Student: A tryptophan stands out at this site, beside a phenylalanine and a methionine. The target is a chalcone isomerase domain-containing protein from Halieaceae: MKLLRNTTAALAMALAAAVIADPAPKATADPAGPLALVGEAQLDVMFWSIYRSRLYCPDGVYEPGVRPLRLEIEYLRAIRSEDLVKRTAEEWEQLGIEDPAQERWLATLRELWPDVEKNDVLAVELESDGRATFLHNDSRLGTVPDPAFGQAFVDIWLSPETSRPELRLALTGDRGS

The starting minibinder is: WRRRRRRRLVDGMSLDELRRELKRLAKDSILANLRRNGEEPDDPEEDLEAMAAYFAELESMTVDELKEAYRRPVDFPI

Backbone model:
């Protein structure tokens, strides 16, 4: 009962008001429509509140492979960057992702990612060409140009094989397969 | 692998065993967080209050709810 703390994400399904209140970021000349909130979810592990996530897609609609997209992670507690990188590697292993570039990707993340404090936002923006740009509290950290990286990274939350299918449903608005 | 192991164990566990094991996992997570950070970067009193509320919640949960809680991963995803 209380362990189903993702009700906030389900209640965020009243997104029509939020979409109206969030003017689209300036896009490159792509007619894909403005980025708008699709859904949000909170990750809890036992009694730990870990983070709140939000997914933004063109017109607020998620489809597999959609670009551009923005995924925000608002941390509810401090996490060291080395733990963020370790968790990334573990989630990729669980997803069965076996790209030869993985070690280079992890090394890049070790260079880019700061430690996060409570209330920090770490976001990734995937461009139409698949490049992934990371931001920390809206400050640009860097870009990973390999589109295989961007897809592998957001699959942690958005793949049907995610370790947290309840978060995926809340983020995608129950539209992904 | 860990999730599959817990699924097999949970089928044979009583209500009291499930509560005890979930409380143990919660206490272990406090210790693991302290070891990872050295000193707690968040408010440790707040964390202990949250754990106490969780313990109280476990006492009101059904066996099916406790089994579901025990099956969930205890590692943080990013």
């Amino acid at each position: 009962m209380k362990l189903l703390r993702n009700t906030t994400a389900a209640l965020a399904m009243a997104l029509a008001a939020a979409v109206i209140a969030d003017p689209a970021p300036k896009a490159t000349a792509d007619p894909a429509g403005p980025l708008a909130l699709v859904g949000e979810a909170q990750l809890d592990v036992m009694f730990w509140s870990i983070y709140r996530s939000r997914l933004y897609c063109p017109d607020g609609v998620y489809e597999p492979g959609v670009r551009p997209l923005r995924l925000e992670i608002e941390y509810l507690r401090a996490i060291r960057s080395e733990d963020l990188v370790k968790r990334t590697a573990e989630e990729w292993e669980q997803l069965g992702i076996e790209d030869p570039a993985q070690e280079r990707w992890l090394a890049t993340l070790r260079e880019l990612w700061p430690d996060v404090e409570k209330n920090d936002v770490l976001a990734v923006e995937l461009e139409s060409d698949g490049r992934a740009t990371f931001l920390h509290n809206d400050s640009r950290l860097g870009t990973v140009p390999d589109p295989a990286f961007g897809q592998a990274f957001v699959d942690i939350w958005l793949s049907p094989e995610t370790s947290r299918p309840e978060l995926r449903l809340a983020l995608t608005g129950d539209r992904g397969s | 692998w860990r999730r599959r192991r817990r699924r097999r164990l949970v089928d044979g566990m009583s209500l009291d065993e499930l509560r005890r094991e979930l409380k143990r996992l919660a206490k272990d997570s406090i210790l693991a967080n302290l070891r990872r950070n050295g000193e707690e970067p968040d408010d440790p009193e707040e964390d202990l209050e949250a754990m106490a509320a969780y313990f109280a919640e476990l006492e009101s949960m059904t066996v099916d709810e406790l089994k579901e809680a025990y099956r969930r991963p205890v590692d943080f995803p990013i």

Tutor: All structures and binding effects here are computed, with no experimental measurements behind them. That tryptophan is the target's W48. Binder helices 2 and 3 gather around it and the target's F47 and M46, while the binder's tail reaches the target's R87.

Student: The first step edits the binder with R36->K, N37->H and E57->R. True or false: it binds about as well as the start?

Tutor: False; it is predicted to bind better and becomes the current lead. On helix 2, K36 keeps the salt bridge to target D83 without the old arginine's closeness to target R80, perhaps easing repulsion. H37 and R57 only graze the target. The pose also shifts, so credit is uncertain.

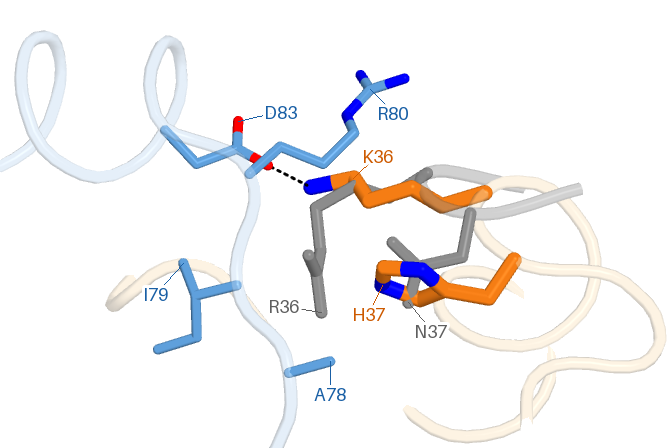
R36->K and N37->H near target A78, R80 and D83, with old side chains gray, new ones orange and target residues blue. In every panel, a dashed line is a polar contact in that particular model; a bond that most other predictions lack is treated as absent in the text.

Student: Do R72->Y, D75->E and F76->V strengthen, weaken or preserve binding?

Tutor: Weaken it, by this estimate. In the tail, F76 rested against target L43, I50, Y51, I79 and R87; valine, probably too short, finds no steady contact. Y72 loses the salt bridge to target E166, though E75 keeps the one to target R87.

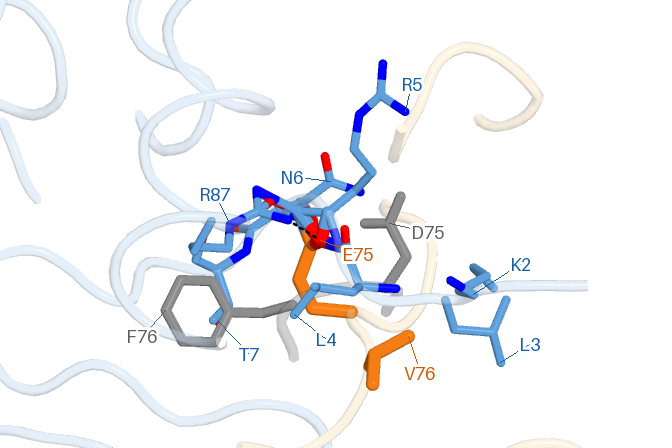
F76->V and D75->E with target R87 and residues K2 to T7, the old binder overlaid on the new pose.

Student: How does a variant with D47->E, A50->K and P73->Q compare with the current lead?

Tutor: Its modelled binding is far weaker. On helix 3, E47 still pairs with target R77 but leaves target W48, and K50 brings a charge against target F47, plausibly a poor match. Q73 trades a backbone hydrogen bond to target R164 for contact with target M46.

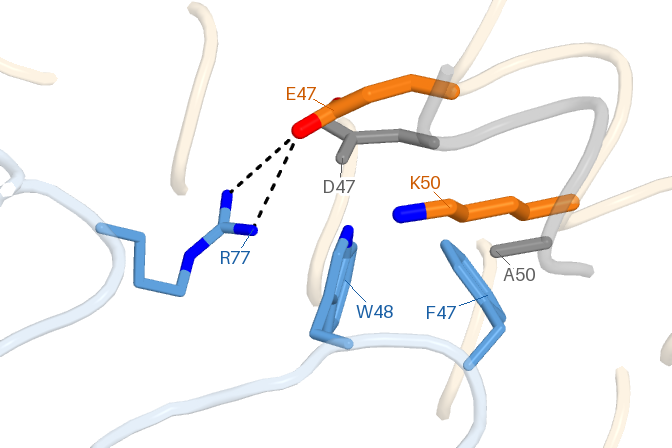
D47->E and A50->K beside target F47, W48 and R77.

Student: A26->Q, A50->F and I78->V leave binding about equal. True or false?

Tutor: False; the prediction is far worse, with no reliable placement of the binder. Both alanines sat against target F47, and I78 against target W48. Larger side chains may crowd the F47 ring, but no new contacts are available to confirm that.

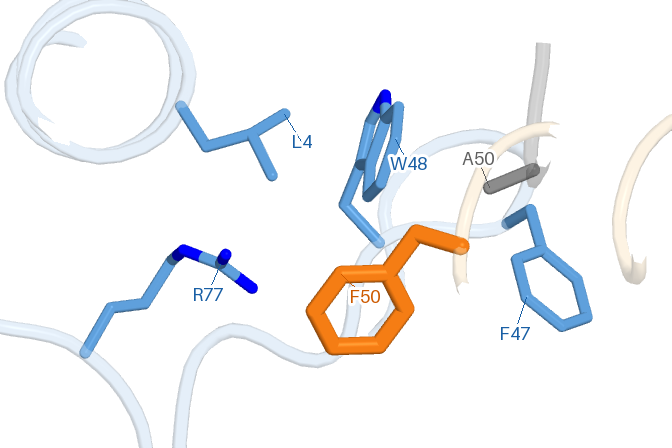
A50->F with target F47, W48 and R77.

Student: What is your estimate for K36->L, D47->E and R72->D?

Tutor: They weaken predicted binding greatly. The salt bridges from these positions to target D83, R77 and E166 all disappear, although E47 still touches target W48. Aspartate at 72 would be expected to repel the E166 that arginine attracted.

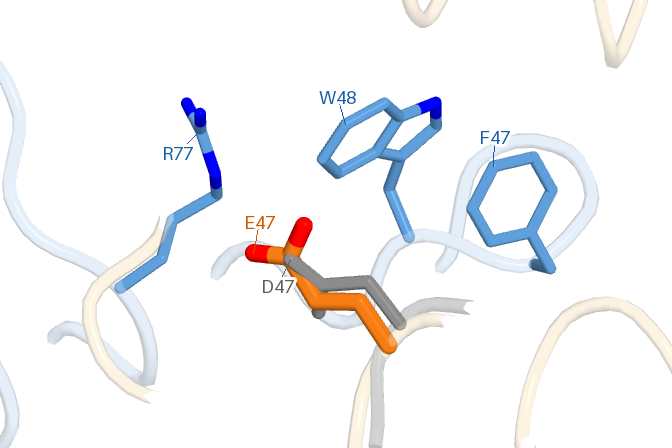
D47->E beside target F47, W48 and R77.

Student: Describe the variant with K36->E, D75->S and F76->Y.

Tutor: It binds more weakly than the current lead in the model. E36 gives up the salt bridge to target D83, and S75 the one to target R87. Y76 keeps target I50 and hydrogen-bonds to R87 through the backbone, but loses its other packing as the tail moves.

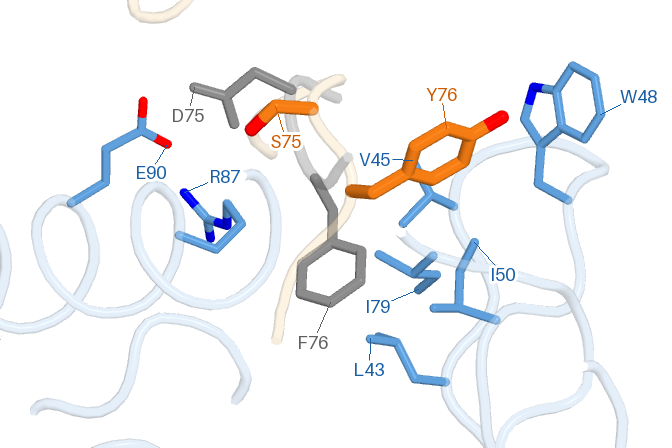
F76->Y and D75->S with target L43, V45, I50 and R87.

Student: With K36->Q, A50->M and I78->V, binding is about unchanged. True or false?

Tutor: False; it is computed to be worse. Neutral Q36 only brushes target D83, and the shorter V78 loses target W48. M50 still lies against target F47, so the extra bulk adds no new partner.

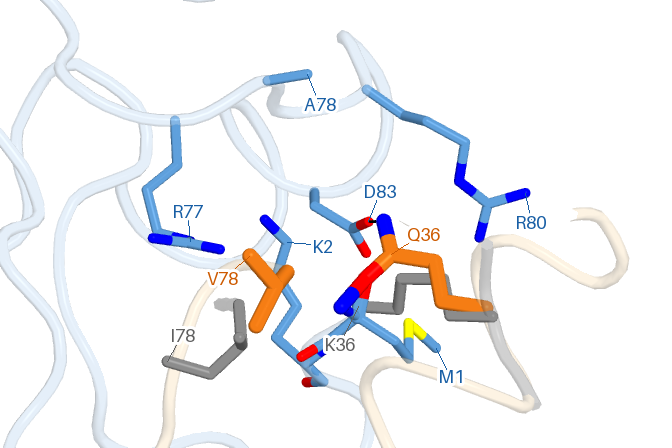
I78->V and K36->Q with target R77, R80 and D83, the old binder overlaid on the new pose.

Student: Which way do H37->W, D42->E and P77->E move binding?

Tutor: Toward weaker, by this estimate. W37 gains packing on target A78, I79 and R80. However, loop residue E42 loses the hydrogen bond to the target's A78 backbone, and E77 abandons proline's contacts with target I79, D83 and R87. Those losses may outweigh the gain.

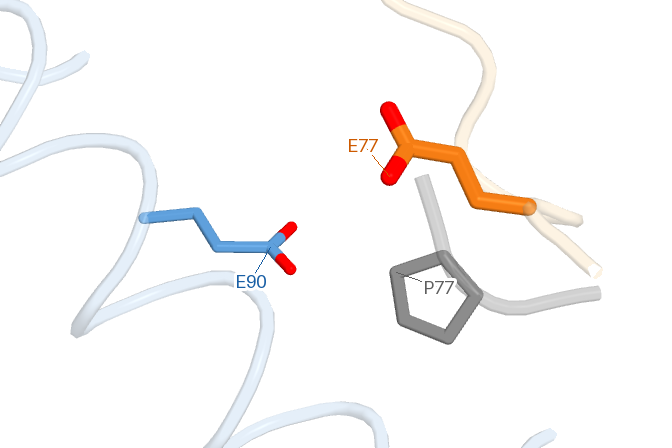
P77->E with target E90, the old binder overlaid on the new pose.

Student: How does the binder fare with R3->Q, N33->T and A50->G?

Tutor: Far worse in the prediction, which finds no dependable pose. R3 had no steady contact, but N33 lay against target W48 and A50 against target F47. Glycine removes the contacting methyl, and both glycine and threonine may unsettle a helix.

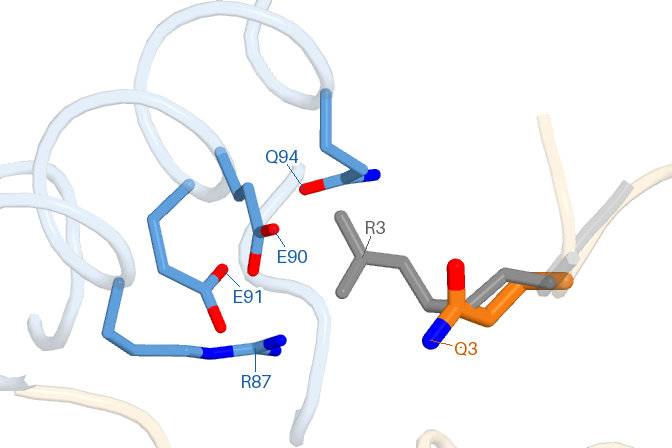
R3->Q with target R87, E90, E91 and Q94, the variant overlaid on the earlier pose.

Student: L25->E, S29->T and D75->G make little difference. True or false?

Tutor: False; predicted binding is far worse, and the pose is uncertain. S29 both touched and hydrogen-bonded to target W48, where threonine's extra methyl may not fit. E25 puts a charge where leucine grazed target M46, and G75 cannot form a salt bridge with target R87.

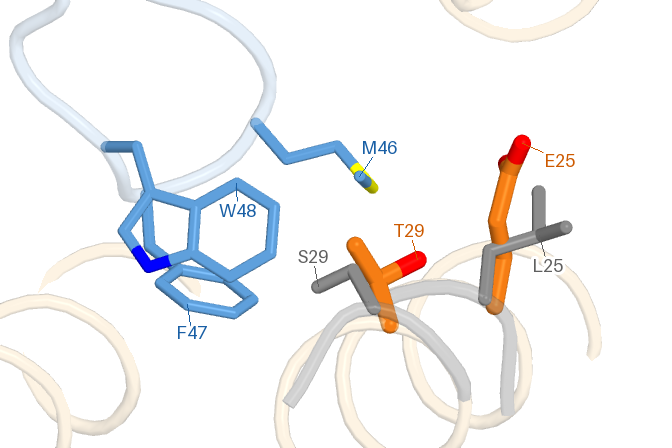
S29->T and L25->E near target M46, F47 and W48.

Student: Would D42->E, P73->A and D75->S strengthen, weaken or preserve binding?

Tutor: Strengthen it, by this estimate, making this the current lead. E42 forms a salt bridge with target K118, and A73 settles on target M46. S75 exchanges its pairing with target R87 for a hydrogen bond to target E91, and no longer puts a negative charge near target E90. In the shifted pose, binder R71 and R72 hydrogen-bond to target S163 and R164. D42->E and D75->S each appeared in weaker variants, so context seems to matter.

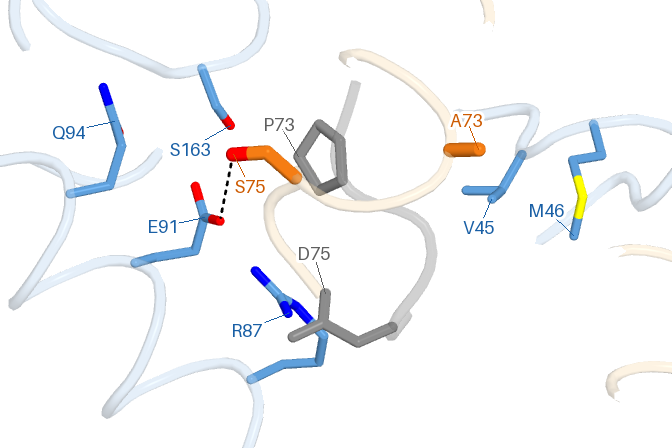
D75->S and P73->A with target M46, R87 and E91, the old binder overlaid on the new pose.

Student: Describe binding after L25->I, E42->Q and Y54->P.

Tutor: It is predicted to be far weaker than the current lead's, with no trustworthy pose. Y54 covered target M46 and F47; proline removes that ring and probably distorts helix 3. Q42 lacks the charge that paired with target K118, while position 25 had only grazed target M46.

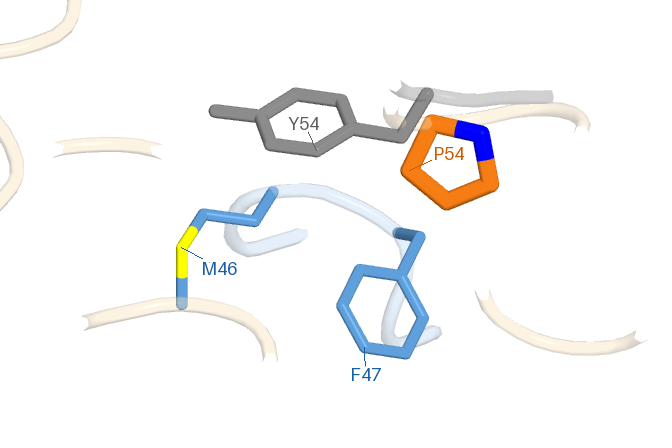
Y54->P by target M46 and F47, the variant overlaid on the earlier pose.

Student: L22->F, D47->Y and Y54->R match the current lead. True or false?

Tutor: False; the computed result is far worse, again without a credible pose. Arginine suits a helix but is probably a poor cover for target M46 and F47. Tyrosine may be too large where D47 met target W48. L22 had only skimmed target M46.

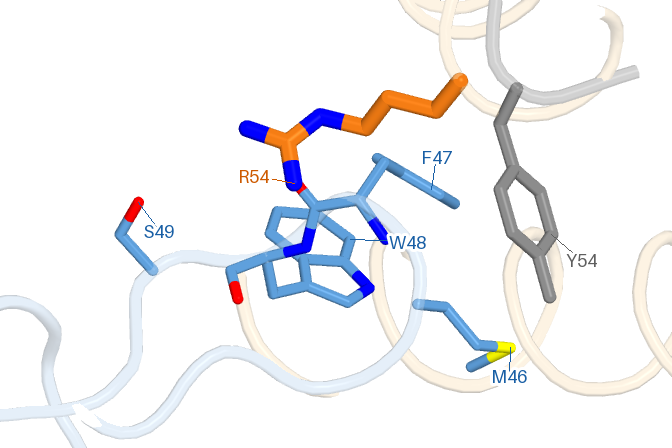
Y54->R by target M46, F47 and W48, the variant overlaid on the earlier pose.

Student: What do you expect from I30->A, A73->G and I78->V?

Tutor: Much weaker predicted binding. Every edit trims a nonpolar side chain. A30 hardly reaches target F47 and W48, and G73 loosens from target M46. V78 loses a backbone hydrogen bond to target Y75 and packing on target I79 and L84, meeting target I156 and W157 instead.

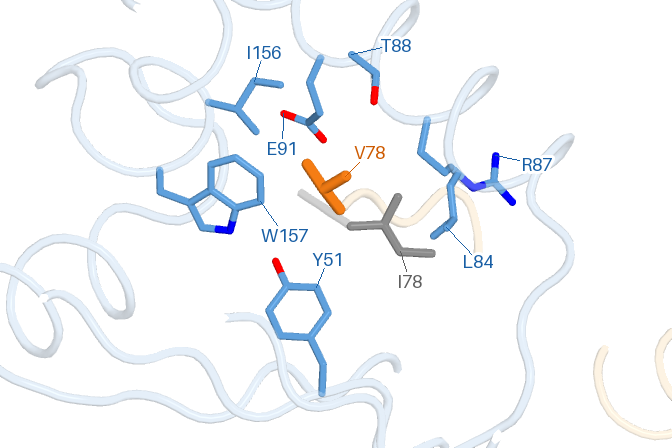
I78->V among target L84, R87, I156 and W157.

Student: How does a variant with R2->H, I30->M and E42->L bind?

Tutor: About as the current lead does, in the model, so the lead stays. M30 still packs against target F47 and W48, and H2 only brushes target E93. L42 loses the salt bridge to target K118, suggesting that pairing is dispensable here.

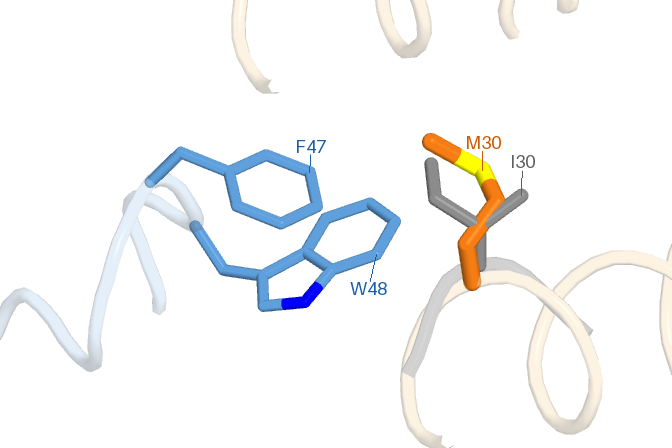
I30->M against target F47 and W48, the old binder overlaid on the new pose.

Student: R2->Q, A50->G and R72->L leave binding about equal. True or false?

Tutor: False; it is predicted to be far worse. G50 scarcely touches target F47. On helix 4, L72 packs against target V45 and R164 but loses the salt bridge to target E166 and the backbone hydrogen bond to R164. Position 2 has no steady contact either way.

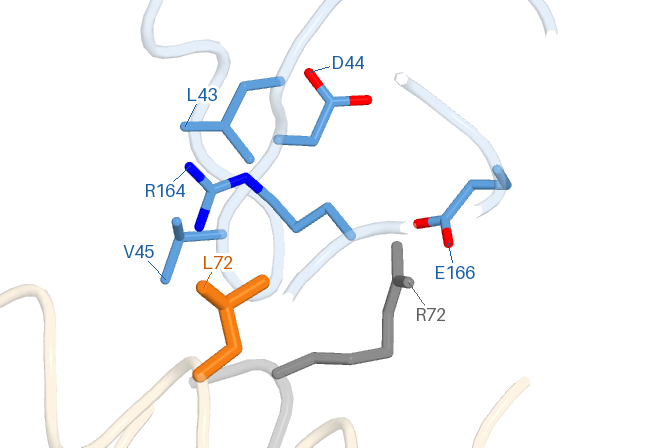
R72->L near target V45, R164 and E166.

Student: Do I30->L, K36->Y and F76->Y strengthen, weaken or preserve binding?

Tutor: Strengthen it, by this estimate, and this becomes the current lead. Y36 gives up the salt bridge to target D83 and lies against target A78 and R80, a surface that may suit a flat ring. L30 keeps target F47 and W48, and Y76 keeps phenylalanine's contacts, so the contacts don't reveal which edit helps.

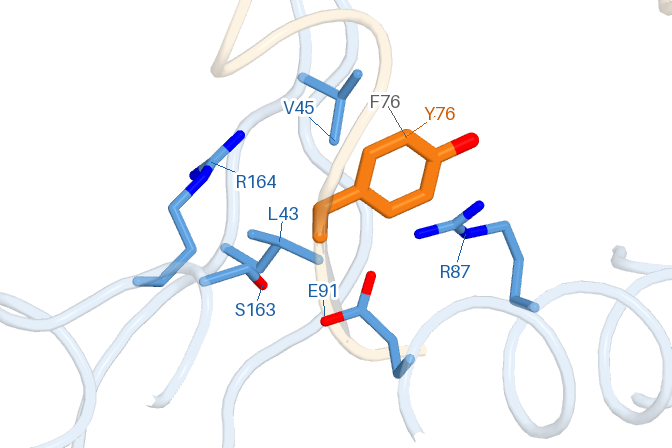
F76->Y among target L43, V45, R87 and E91.

Student: Which design is best overall?

Tutor: That last one, predicted to bind far better than the start, with a confidently modelled interface: WRRRRRRRLVDGMSLDELRRELKRLAKDSLLANLRYHGEEPEDPEEDLEAMAAYFARLESMTVDELKEAYRRAVSYPI

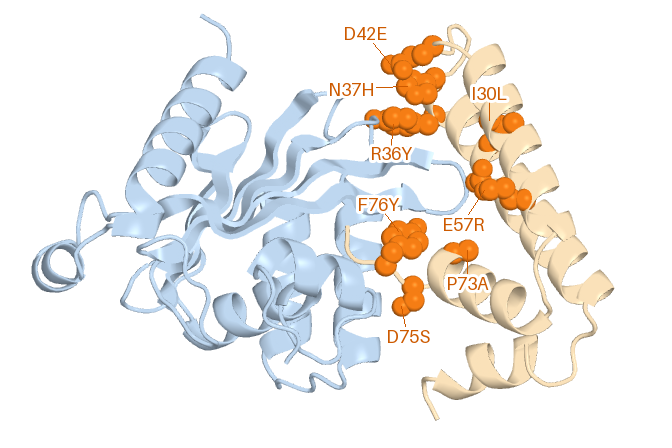
The final complex, with the target pale blue, the binder pale orange and side chains that differ from the start as orange spheres.

Student: So what does this target want from a binder?

Tutor: Edits came in groups, so these are inferences. The predictions favor a snug fit around the target's M46, F47 and W48. On the binder, that means small A26 and A50, hydrogen-bonding S29, N33 and D47 beside the tryptophan, M51 and aromatic Y54, and leucine, isoleucine or methionine at 30.

Further out, they favor binder R72 paired with target E166, an aromatic at 76 against target L43, V45 and R87, and P77 and I78 anchoring the tail. The best design also has Y36 on target A78 and R80, A73 on target M46, and S75 bonded to target E91.

They argue against enlarging or removing the methyl at binder position 50, replacing D47, Y54 or R72, and shrinking the side chains at 30, 76 or 78. Salt bridges from 36, 42 and 75 appear negotiable, while packing around the target's F47 and W48 looks most worth protecting.